Reshaping an antibody against a Corynebacterium DUF2218 domain

Our target is a DUF2218 domain-containing protein from Corynebacterium, possibly just one domain of it.

Here is its sequence: MLYSHALVLTQRPARYGKQMAAHFAHKLETSWDGEMGTLLFVGRGKDCDDPRFAYEGTAVVTMTCVEQGLDIVIDAPEELLSRFEGVVVRHLVRFGASEDLAVTFEQKQRAE

The site is a face of beta strands, including Thr38, Leu40, Thr58, Val60 and Asp75, bordered by loops carrying Glu29, Asp33 and Glu35.

Our binder is an antibody Fv, which starts as: VH: QVQLQQSGPGLVKPSGTLSLTCAVSGASVSSAYAWSWVRQSPGRGLEWIGGILRSGSTFYSPSLKSRVTMSVDQPKNQFSLHLTSVTAADTAVYYCARREGLRLYWGQGTLVTVSS VL: DIQLTQSPSSLSVSVGDRVTITCRASQAIKFLLAWYQQKPGKAPKLLLYAAITLNSGVPSRFSGSGSGTDFTLTISSLQPEDFATYYCQHTSRKAFFGGGTKVEIK

Predicted complex (target, then binder):
């Protein structure tokens, strides 16, 4: 089973992780504890009127402060990985525009 | 495929030091988001002992904090636990675990008995 | 720190029964809860994470619900291989566990 991973190089990982969690808190279940945060995207079915939720399944985005920056893991059905990579990239690039924040995902096989 | 192989003595004398090592194969020890040790006393539940993040930050259970250290040996690709001043209450199966996102991946466990 | 209280501590049940196990957190933890299954002599096996999300390869008879402080694991129709001990876990940098629920044959 595939998952998505990015290491976002920055001296301000906590700033961006907190900003991501705060941005989505009005629409999603989110968490942030100062070093780690999680975003929970729950689909409402393909017939949902709101296109932001018009999919099946659940995506979990985990963001963790590490020495080099912000480590991001996306756990989702394989057909949704690129969608949620796009969501994360668009928001972080916008939030980090002043330092030209680059976000590049790689899809990896799980260890099991 | 990432594998975790635990090693260390199965018997430790009271007041001694419990030392366990988790050897990682199939990936670098530095590639994991975090490493943890968890123990389970015979017939009892799971107890988180502590962990170390990729950043090097360590977090220990408050009840064990004064007696526990954890370390990563990157050249040997190993993650280790040291617990000092052991008593019979420290008899347990000890598990190393690799953290990836919200998931834990477990070693096979090592029974450590604290006895004279 | 977060304390997790599981109920019941044990169950005696039959194959085919609907099984419900609860986990209560001492403080709100939102959706940051995992469920593990453990058989004797084996390491714990992840069943669910993020309260409701089924781990790959876990049968659909397992489901999770809850958010905040009160969480439930449900087995809709117990199978012979489901006799085991079940643990909830708060998923943060610290991995606090509940006390466990032993599900055994009646």
């Amino acid at each position: 089973m595939l998952y998505s991973h990015a290491l976002v190089l920055t001296q301000r990982p906590a700033r961006y992780g907190k900003q991501m969690a705060a941005h989505f808190a009005h629409k999603l279940e989110t968490s942030w504890d100062g070093e780690m945060g999680t975003l929970l995207f729950v689909g409402r079915g393909k017939d949902c009127d709101d296109p932001r939720f018009a999919y099946e399944g659940t995506a979990v985005v985990t963001m963790t402060c590490v020495e080099q920056g912000l480590d991001i893991v996306i756990d989702a059905p394989e057909e949704l990985l690129s969608r949620f990579e796009g969501v994360v990239v668009r928001h972080l690039v916008r939030f980090g525009a002043s330092e030209d924040l680059a976000v590049t995902f790689e899809q990896k096989q799980r260890a099991e | 495929q990432v594998q975790l192989q635990q090693s260390g003595p199965g018997l430790v004398k009271p007041s001694g030091t419990l030392s366990l090592t988790c050897a990682v194969s199939g990936a670098s020890v530095s590639s994991a988001y975090a490493w943890s040790w968890v123990r389970q006393s015979p017939g009892r539940g799971l107890e988180w002992i502590g962990g170390i993040l990729r950043s090097g930050s360590t977090f220990y259970s408050p009840s064990l904090k004064s007696r526990v250290t954890m370390s990563v040996d990157q050249p040997k690709n190993q993650f280790s636990l040291h617990l000092t001043s052991v008593t019979a209450a420290d008899t347990a199966v000890y598990y190393c675990a690799r953290r990836e996102g919200l998931r834990l991946y477990w070693g096979q466990g090592t029974l450590v008995t604290v006895s004279s | 720190d977060i304390q997790l209280t599981q109920s019941p501590s044990s169950l005696s049940v039959s194959v085919g029964d609907r099984v419900t196990i609860t986990c209560r957190a001492s403080q709100a933890i939102k959706f940051l809860l995992a469920w593990y299954q453990q058989k004797p002599g084996k390491a714990p096996k992840l069943l669910l994470y993020a309260a409701i999300t089924l781990n790959s390869g876990v049968p659909s008879r397992f489901s999770g619900s809850g958010s905040g402080t009160d969480f439930t694991l449900t087995i809709s129709s117990l199978q012979p291989e489901d006799f085991a001990t079940y643990y909830c876990q708060h998923t943060s940098r610290k991995a606090f566990f509940g006390g466990g629920t032993k599900v055994e044959i009646k």

H: marks the heavy chain and L: the light chain, while target residues have no prefix. Numbering runs sequentially along each chain, not by an antibody scheme. Every structure and effect I describe is a model's prediction, unverified by experiment.

We begin with L:threonine 53 to aspartate, in CDR-L2, where the threonine grazes Thr58 and Val60. The prediction against the starting design is a large loss in affinity. The model can no longer place the antibody reliably, probably because a charge is costly to bury against these uncharged side chains.

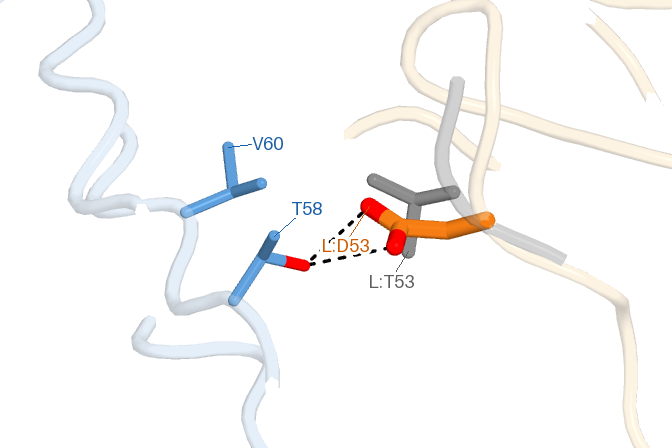
L:threonine 53 to aspartate near Thr58 and Val60, with the old side chain gray, the new one orange and target residues blue. The close-ups each come from a single predicted structure, whose polar contacts are dashed; the text goes by what most predictions agree on, which may be fewer bonds.

Next come H:glycine 101 to arginine, L:phenylalanine 31 to valine and L:leucine 32 to histidine. The glycine brushes Thr62 and Val73, the phenylalanine lies across Glu29, Thr30, Thr38 and Leu40, and the leucine skims Ser31 and Thr38. Here the changes sharply lower predicted binding, leaving no dependable arrangement. Losing the ring may matter, but we cannot separate the three.

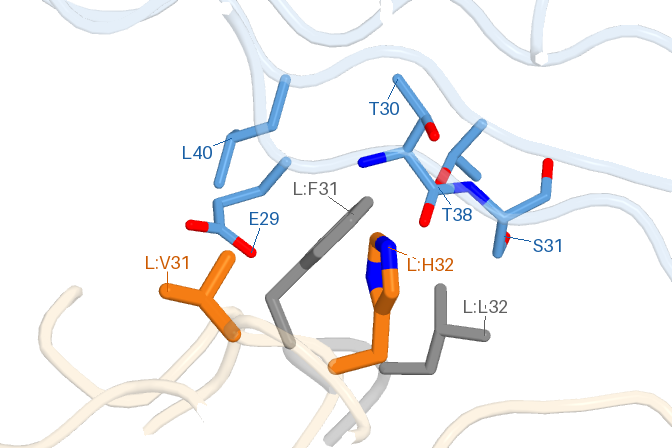
L:phenylalanine 31 to valine and L:leucine 32 to histidine, with Glu29, Ser31, Thr38 and Leu40.

Now take L:arginine 93 to valine, in CDR-L3, where the arginine forms salt bridges with Asp33 and Glu35. This mutant is predicted to fall far short of the best design so far. It finds no settled position, which suggests that this acidic loop favors a positive neighbor.

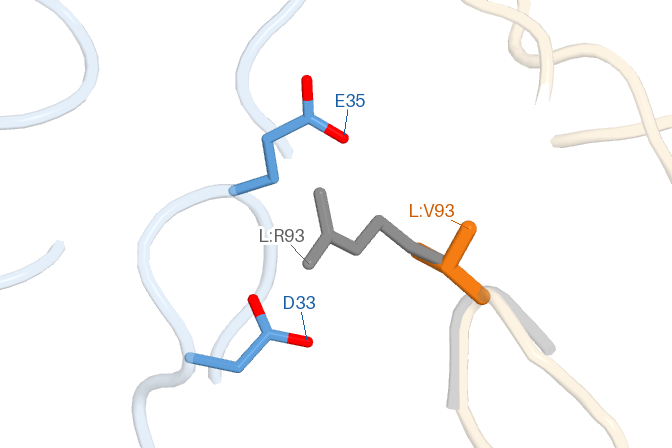
L:arginine 93 to valine beside Asp33 and Glu35.

Another mutant combines H:phenylalanine 59 to leucine, H:glycine 101 to alanine and L:phenylalanine 31 to threonine. H:Phe59 has no lasting target contact, H:Gly101 skims Thr62 and Val73, and L:Phe31 covers the patch around Leu40. The combination badly impairs modelled binding, and its placement is uncertain. The missing light-chain ring is again a suspect, though not an isolated one.

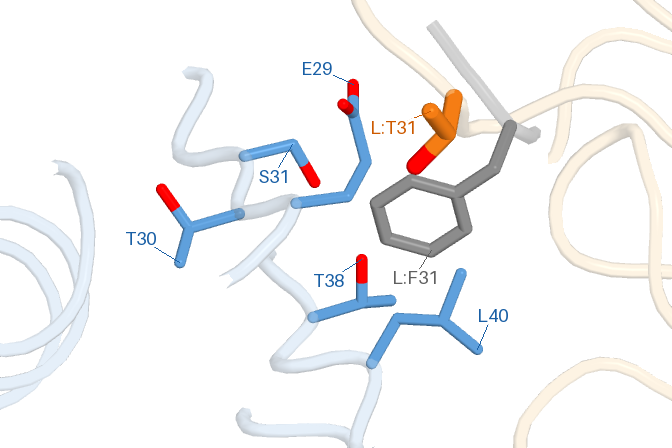
L:phenylalanine 31 to threonine, with Glu29, Thr30, Thr38 and Leu40.

Consider L:alanine 50 to tyrosine, at a CDR-L2 position just reaching Leu40 and Val60. In a word, the prediction is worse, and by a lot. No reliable complex emerges, perhaps because the ring cannot fit where a methyl group sat.

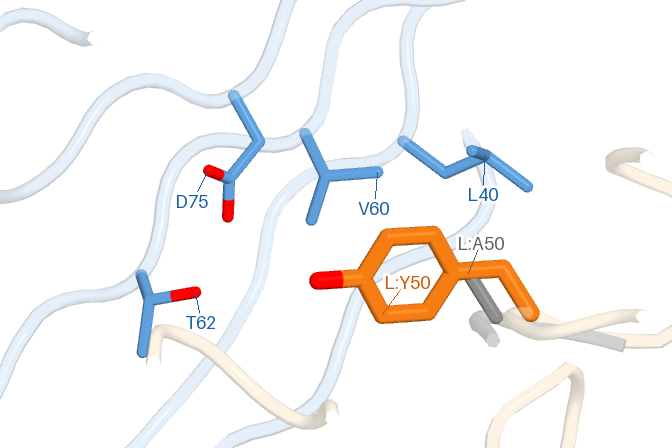
L:alanine 50 to tyrosine, with Leu40, Val60, Thr62 and Asp75.

We turn to L:threonine 53 to valine, replacing that light touch on Thr58 and Val60. The predicted interface is far better, and this becomes the best design so far. Valine nestles against Thr58. Elsewhere H:Glu100 gains a salt bridge with Arg110, while H:Tyr105 leaves Glu112 and L:Tyr49 leaves Asp75. Valine keeps threonine's shape but trades its hydroxyl for a methyl, so, recalling the aspartate, I infer that this spot prefers a nonpolar group.

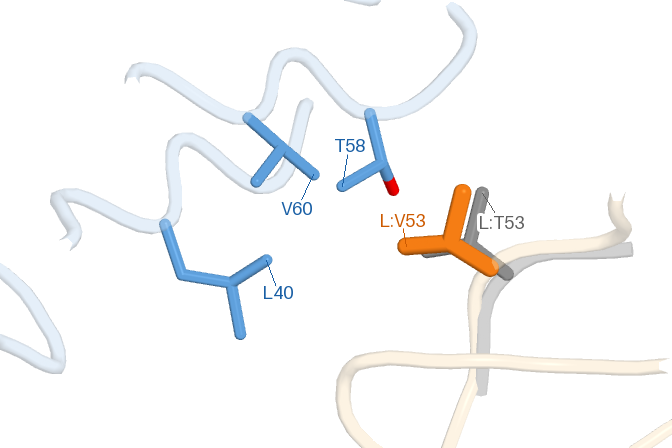
L:threonine 53 to valine, with Leu40, Thr58 and Val60.

On that design we make H:serine 55 to lysine, H:phenylalanine 59 to leucine and L:arginine 93 to lysine. The serine grazes Glu35, the phenylalanine has no regular partner, and the arginine now holds Asp33 by a salt bridge and a backbone hydrogen bond. The result is a predicted gain in affinity, and all three carry forward. Both lysines only brush the acidic loop, and H:Leu59 makes no steady contact. H:Arg54 gains a hydrogen bond to the Cys65 backbone, while H:Glu100 loses its bridge. Keeping a positive charge at L:93 may suffice there, but no single change earns the credit.

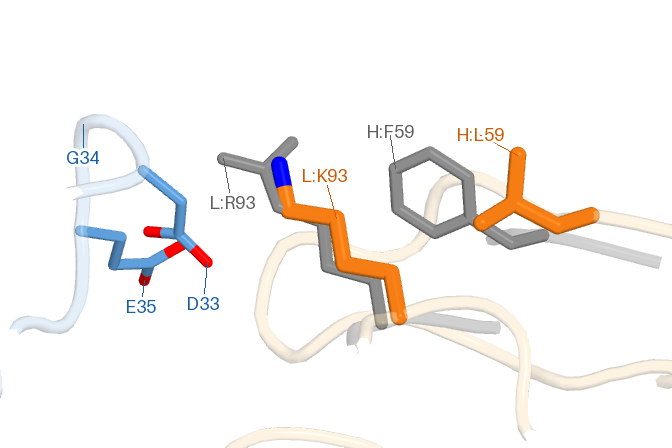
L:arginine 93 to lysine and H:phenylalanine 59 to leucine, with Asp33, Gly34 and Glu35.

Next is L:leucine 32 to tyrosine, in CDR-L1, where the leucine now rests against Ser31. Here the change greatly lowers expected binding. Tyrosine hydrogen-bonds to both Ser31 and Thr38, but H:Tyr33 loses its hydrogen bond to Asp33 and its contact with Glu35, and L:Phe31 leaves Ser31. The larger residue seems to make its own contacts at its neighbors' expense.

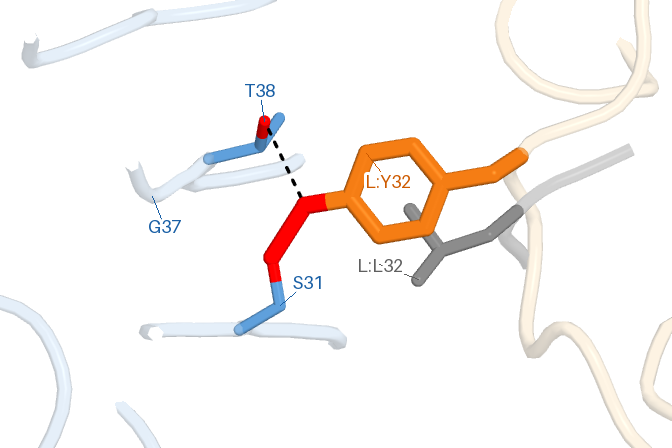
L:leucine 32 to tyrosine, with Ser31, Gly37 and Thr38.

Then we have H:lysine 55 to serine, reverting a CDR-H2 residue that brushes Glu35. This binder is predicted to perform much like the best design so far, which keeps its lysine. Serine makes no lasting contact, so the lysine probably contributed little to the earlier gain.

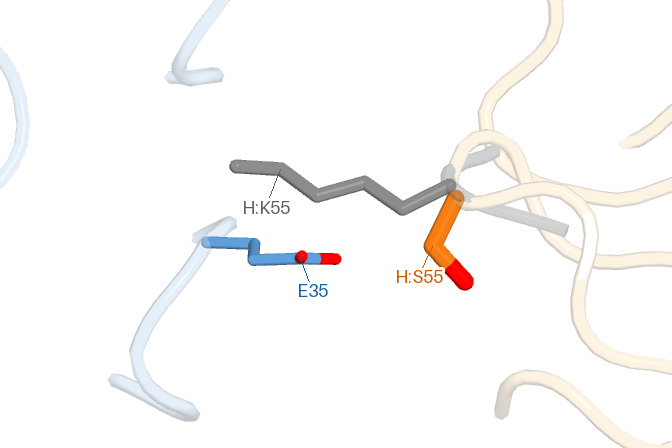
H:lysine 55 to serine near Glu35.

We revisit L:alanine 50 to tyrosine, with the alanine now grazing only Leu40. The change severely impairs predicted binding in this background too. Again the model cannot settle on a complex, strengthening the case that space here is tight.

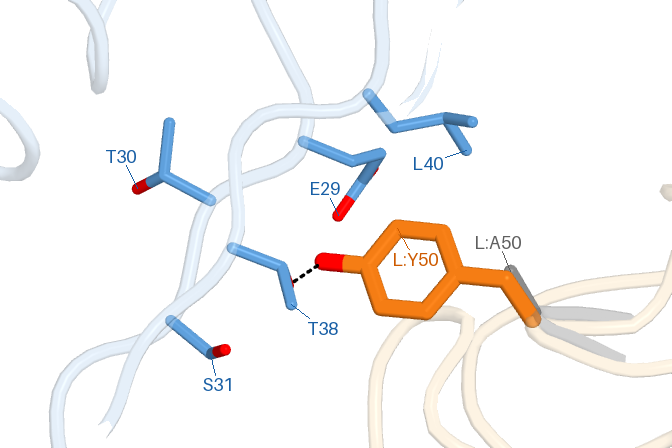
L:alanine 50 to tyrosine, with Glu29, Thr30, Thr38 and Leu40.

Nearby is L:isoleucine 52 to methionine, where the isoleucine skims Val42 and Thr58. I'd sum up the prediction as neutral, and isoleucine stays. Methionine lies against Leu40 and Val42, but the closer contact brings no clear benefit, perhaps because a flexible side chain costs more to immobilize.

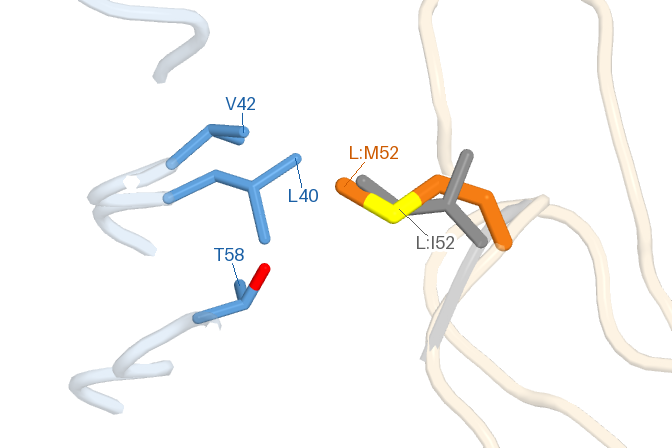
L:isoleucine 52 to methionine, with Leu40, Val42 and Thr58.

Now for H:arginine 54 to valine, in CDR-H2, where the arginine pairs with Glu35 and hydrogen-bonds to the Cys65 backbone. The predicted interface is about as good, so we keep arginine. Valine only grazes Cys65, while H:Glu100 regains its salt bridge with Arg110, possibly offsetting the lost bonds.

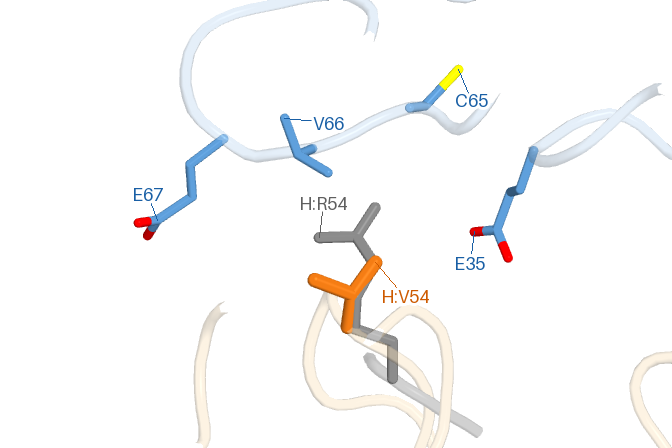
H:arginine 54 to valine, with Glu35, Cys65, Val66 and Glu67.

At the same position, H:arginine 54 to phenylalanine replaces that partner of Glu35 and Cys65 with a ring. The model predicts essentially no change in affinity, and arginine remains. The ring leans on Glu35, Cys65 and Val66, and L:Lys93 picks up a salt bridge with Glu35. This position appears tolerant, with other contacts able to compensate.

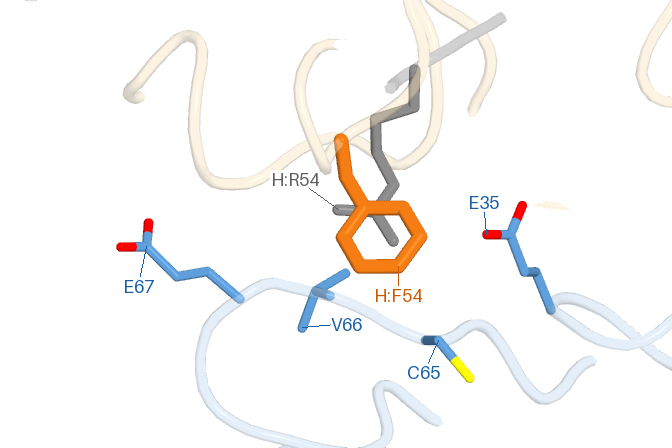
H:arginine 54 to phenylalanine, with Glu35, Cys65, Val66 and Glu67.

In CDR-H3 we try H:tyrosine 105 to serine, where the tyrosine just reaches Arg110. Here the change keeps computed binding steady and is not adopted. Serine has no regular partner, suggesting that this contact adds little.

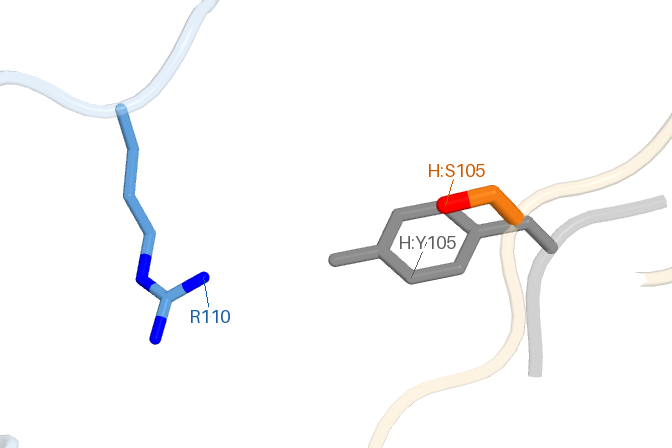
H:tyrosine 105 to serine near Arg110.

Next comes H:arginine 103 to tyrosine. This CDR-H3 arginine forms a salt bridge with Asp75 and lies against Arg110, despite their like charges. The mutant is predicted to underperform the best design so far. Tyrosine merely brushes Arg110, H:Tyr33 leaves Glu35, and H:Arg54 loses its bond to Cys65. The Asp75 pairing apparently outweighs the nearby repulsion.

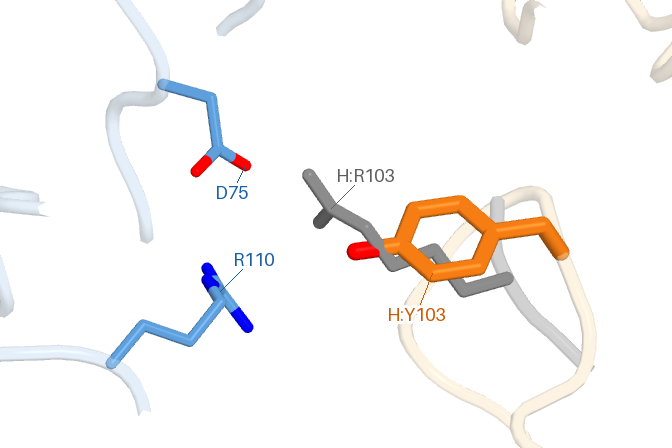
H:arginine 103 to tyrosine, with Asp75 and Arg110.

Now we combine H:glycine 101 to arginine, H:arginine 103 to glutamate and L:isoleucine 52 to lysine. The glycine grazes Met36 and Thr62, the arginine pairs with Asp75, and the isoleucine skims Val42 and Thr58. Together they impair predicted binding. H:Arg101 takes over the Asp75 bridge and lies against Thr62 and Val73, but H:Glu103 finds no partner and L:Lys52 only brushes Val42. L:Ser67 gains a hydrogen bond to Glu29, while H:Tyr33 leaves Glu35. The relocated bridge may be a poorer substitute, though any of the changes could be responsible.

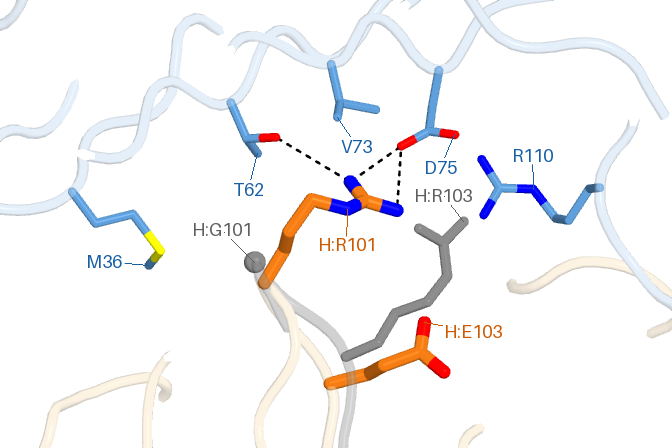
H:glycine 101 to arginine and H:arginine 103 to glutamate, with Thr62, Val73, Asp75 and Arg110.

Consider H:tryptophan 35 to glutamine, at a CDR-H1 residue with no sustained target contact. In a word, the prediction is better, and the change carries forward. Glutamine makes no steady contact either, so the contacts don't explain this result.

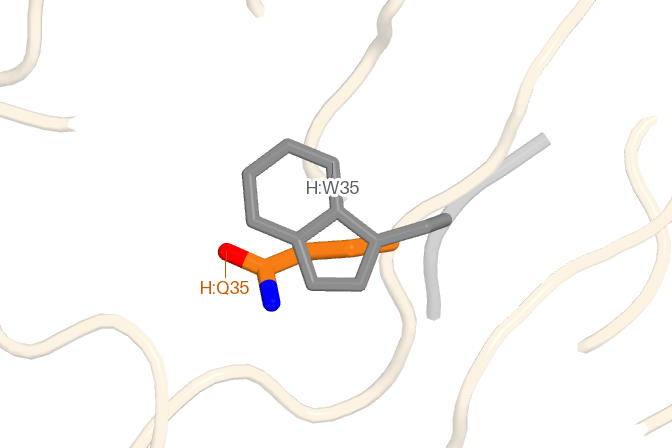
H:tryptophan 35 to glutamine, with no target residue close enough to draw.

Then take L:phenylalanine 31 to glycine, where the ring spans Glu29, Thr30, Ser31, Thr38 and Leu40. The predicted interface is far worse. Glycine only skims Glu29, and L:Lys30 loses its hydrogen bond to the Thr30 backbone, although H:Leu102 gains contact with Thr38. This lone change suggests that the ring anchors CDR-L1, consistent with both earlier mutants that removed it.

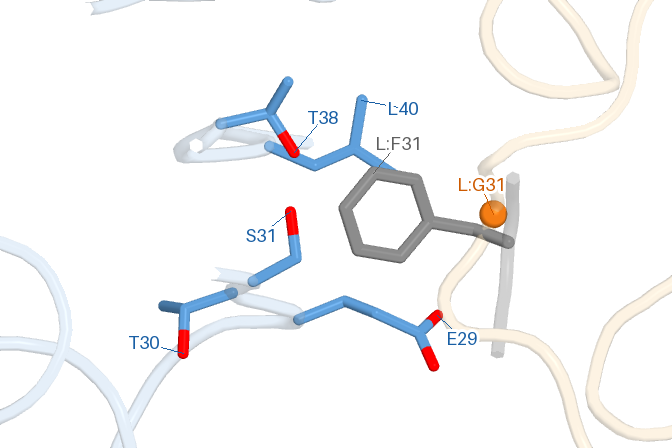
L:phenylalanine 31 to glycine, with Glu29, Thr30, Ser31, Thr38 and Leu40.

The best design overall therefore carries L:Val53, L:Lys93, H:Gln35, H:Lys55 and H:Leu59. It is predicted to bind far better than the start, with a confidently modelled interface.

Its sequence is: VH: QVQLQQSGPGLVKPSGTLSLTCAVSGASVSSAYAQSWVRQSPGRGLEWIGGILRKGSTLYSPSLKSRVTMSVDQPKNQFSLHLTSVTAADTAVYYCARREGLRLYWGQGTLVTVSS VL: DIQLTQSPSSLSVSVGDRVTITCRASQAIKFLLAWYQQKPGKAPKLLLYAAIVLNSGVPSRFSGSGSGTDFTLTISSLQPEDFATYYCQHTSKKAFFGGGTKVEIK

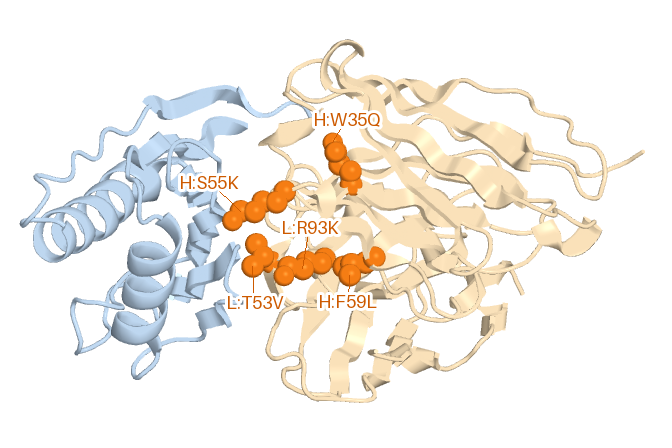
The final complex, with the target pale blue, the binder pale orange and side chains that differ from the start as orange spheres.

So what does this target want? The predictions favor an aromatic ring at L:31 over Thr38 and Leu40, a compact nonpolar residue at L:53 against Thr58, an arginine at H:103 for Asp75, and a positive side chain at L:93 near Asp33 and Glu35. H:Tyr33 also lies along that acidic loop, though it is never varied. Glutamine is favored over tryptophan at H:35 for reasons that remain unclear, while H:54, H:55, H:105 and L:52 tolerate the single changes tried. The predictions argue against a negative charge at L:53, stripping the charge from L:93 or H:103, shrinking L:31, and putting a bulky tyrosine at L:50 or L:32, where even new hydrogen bonds do not compensate.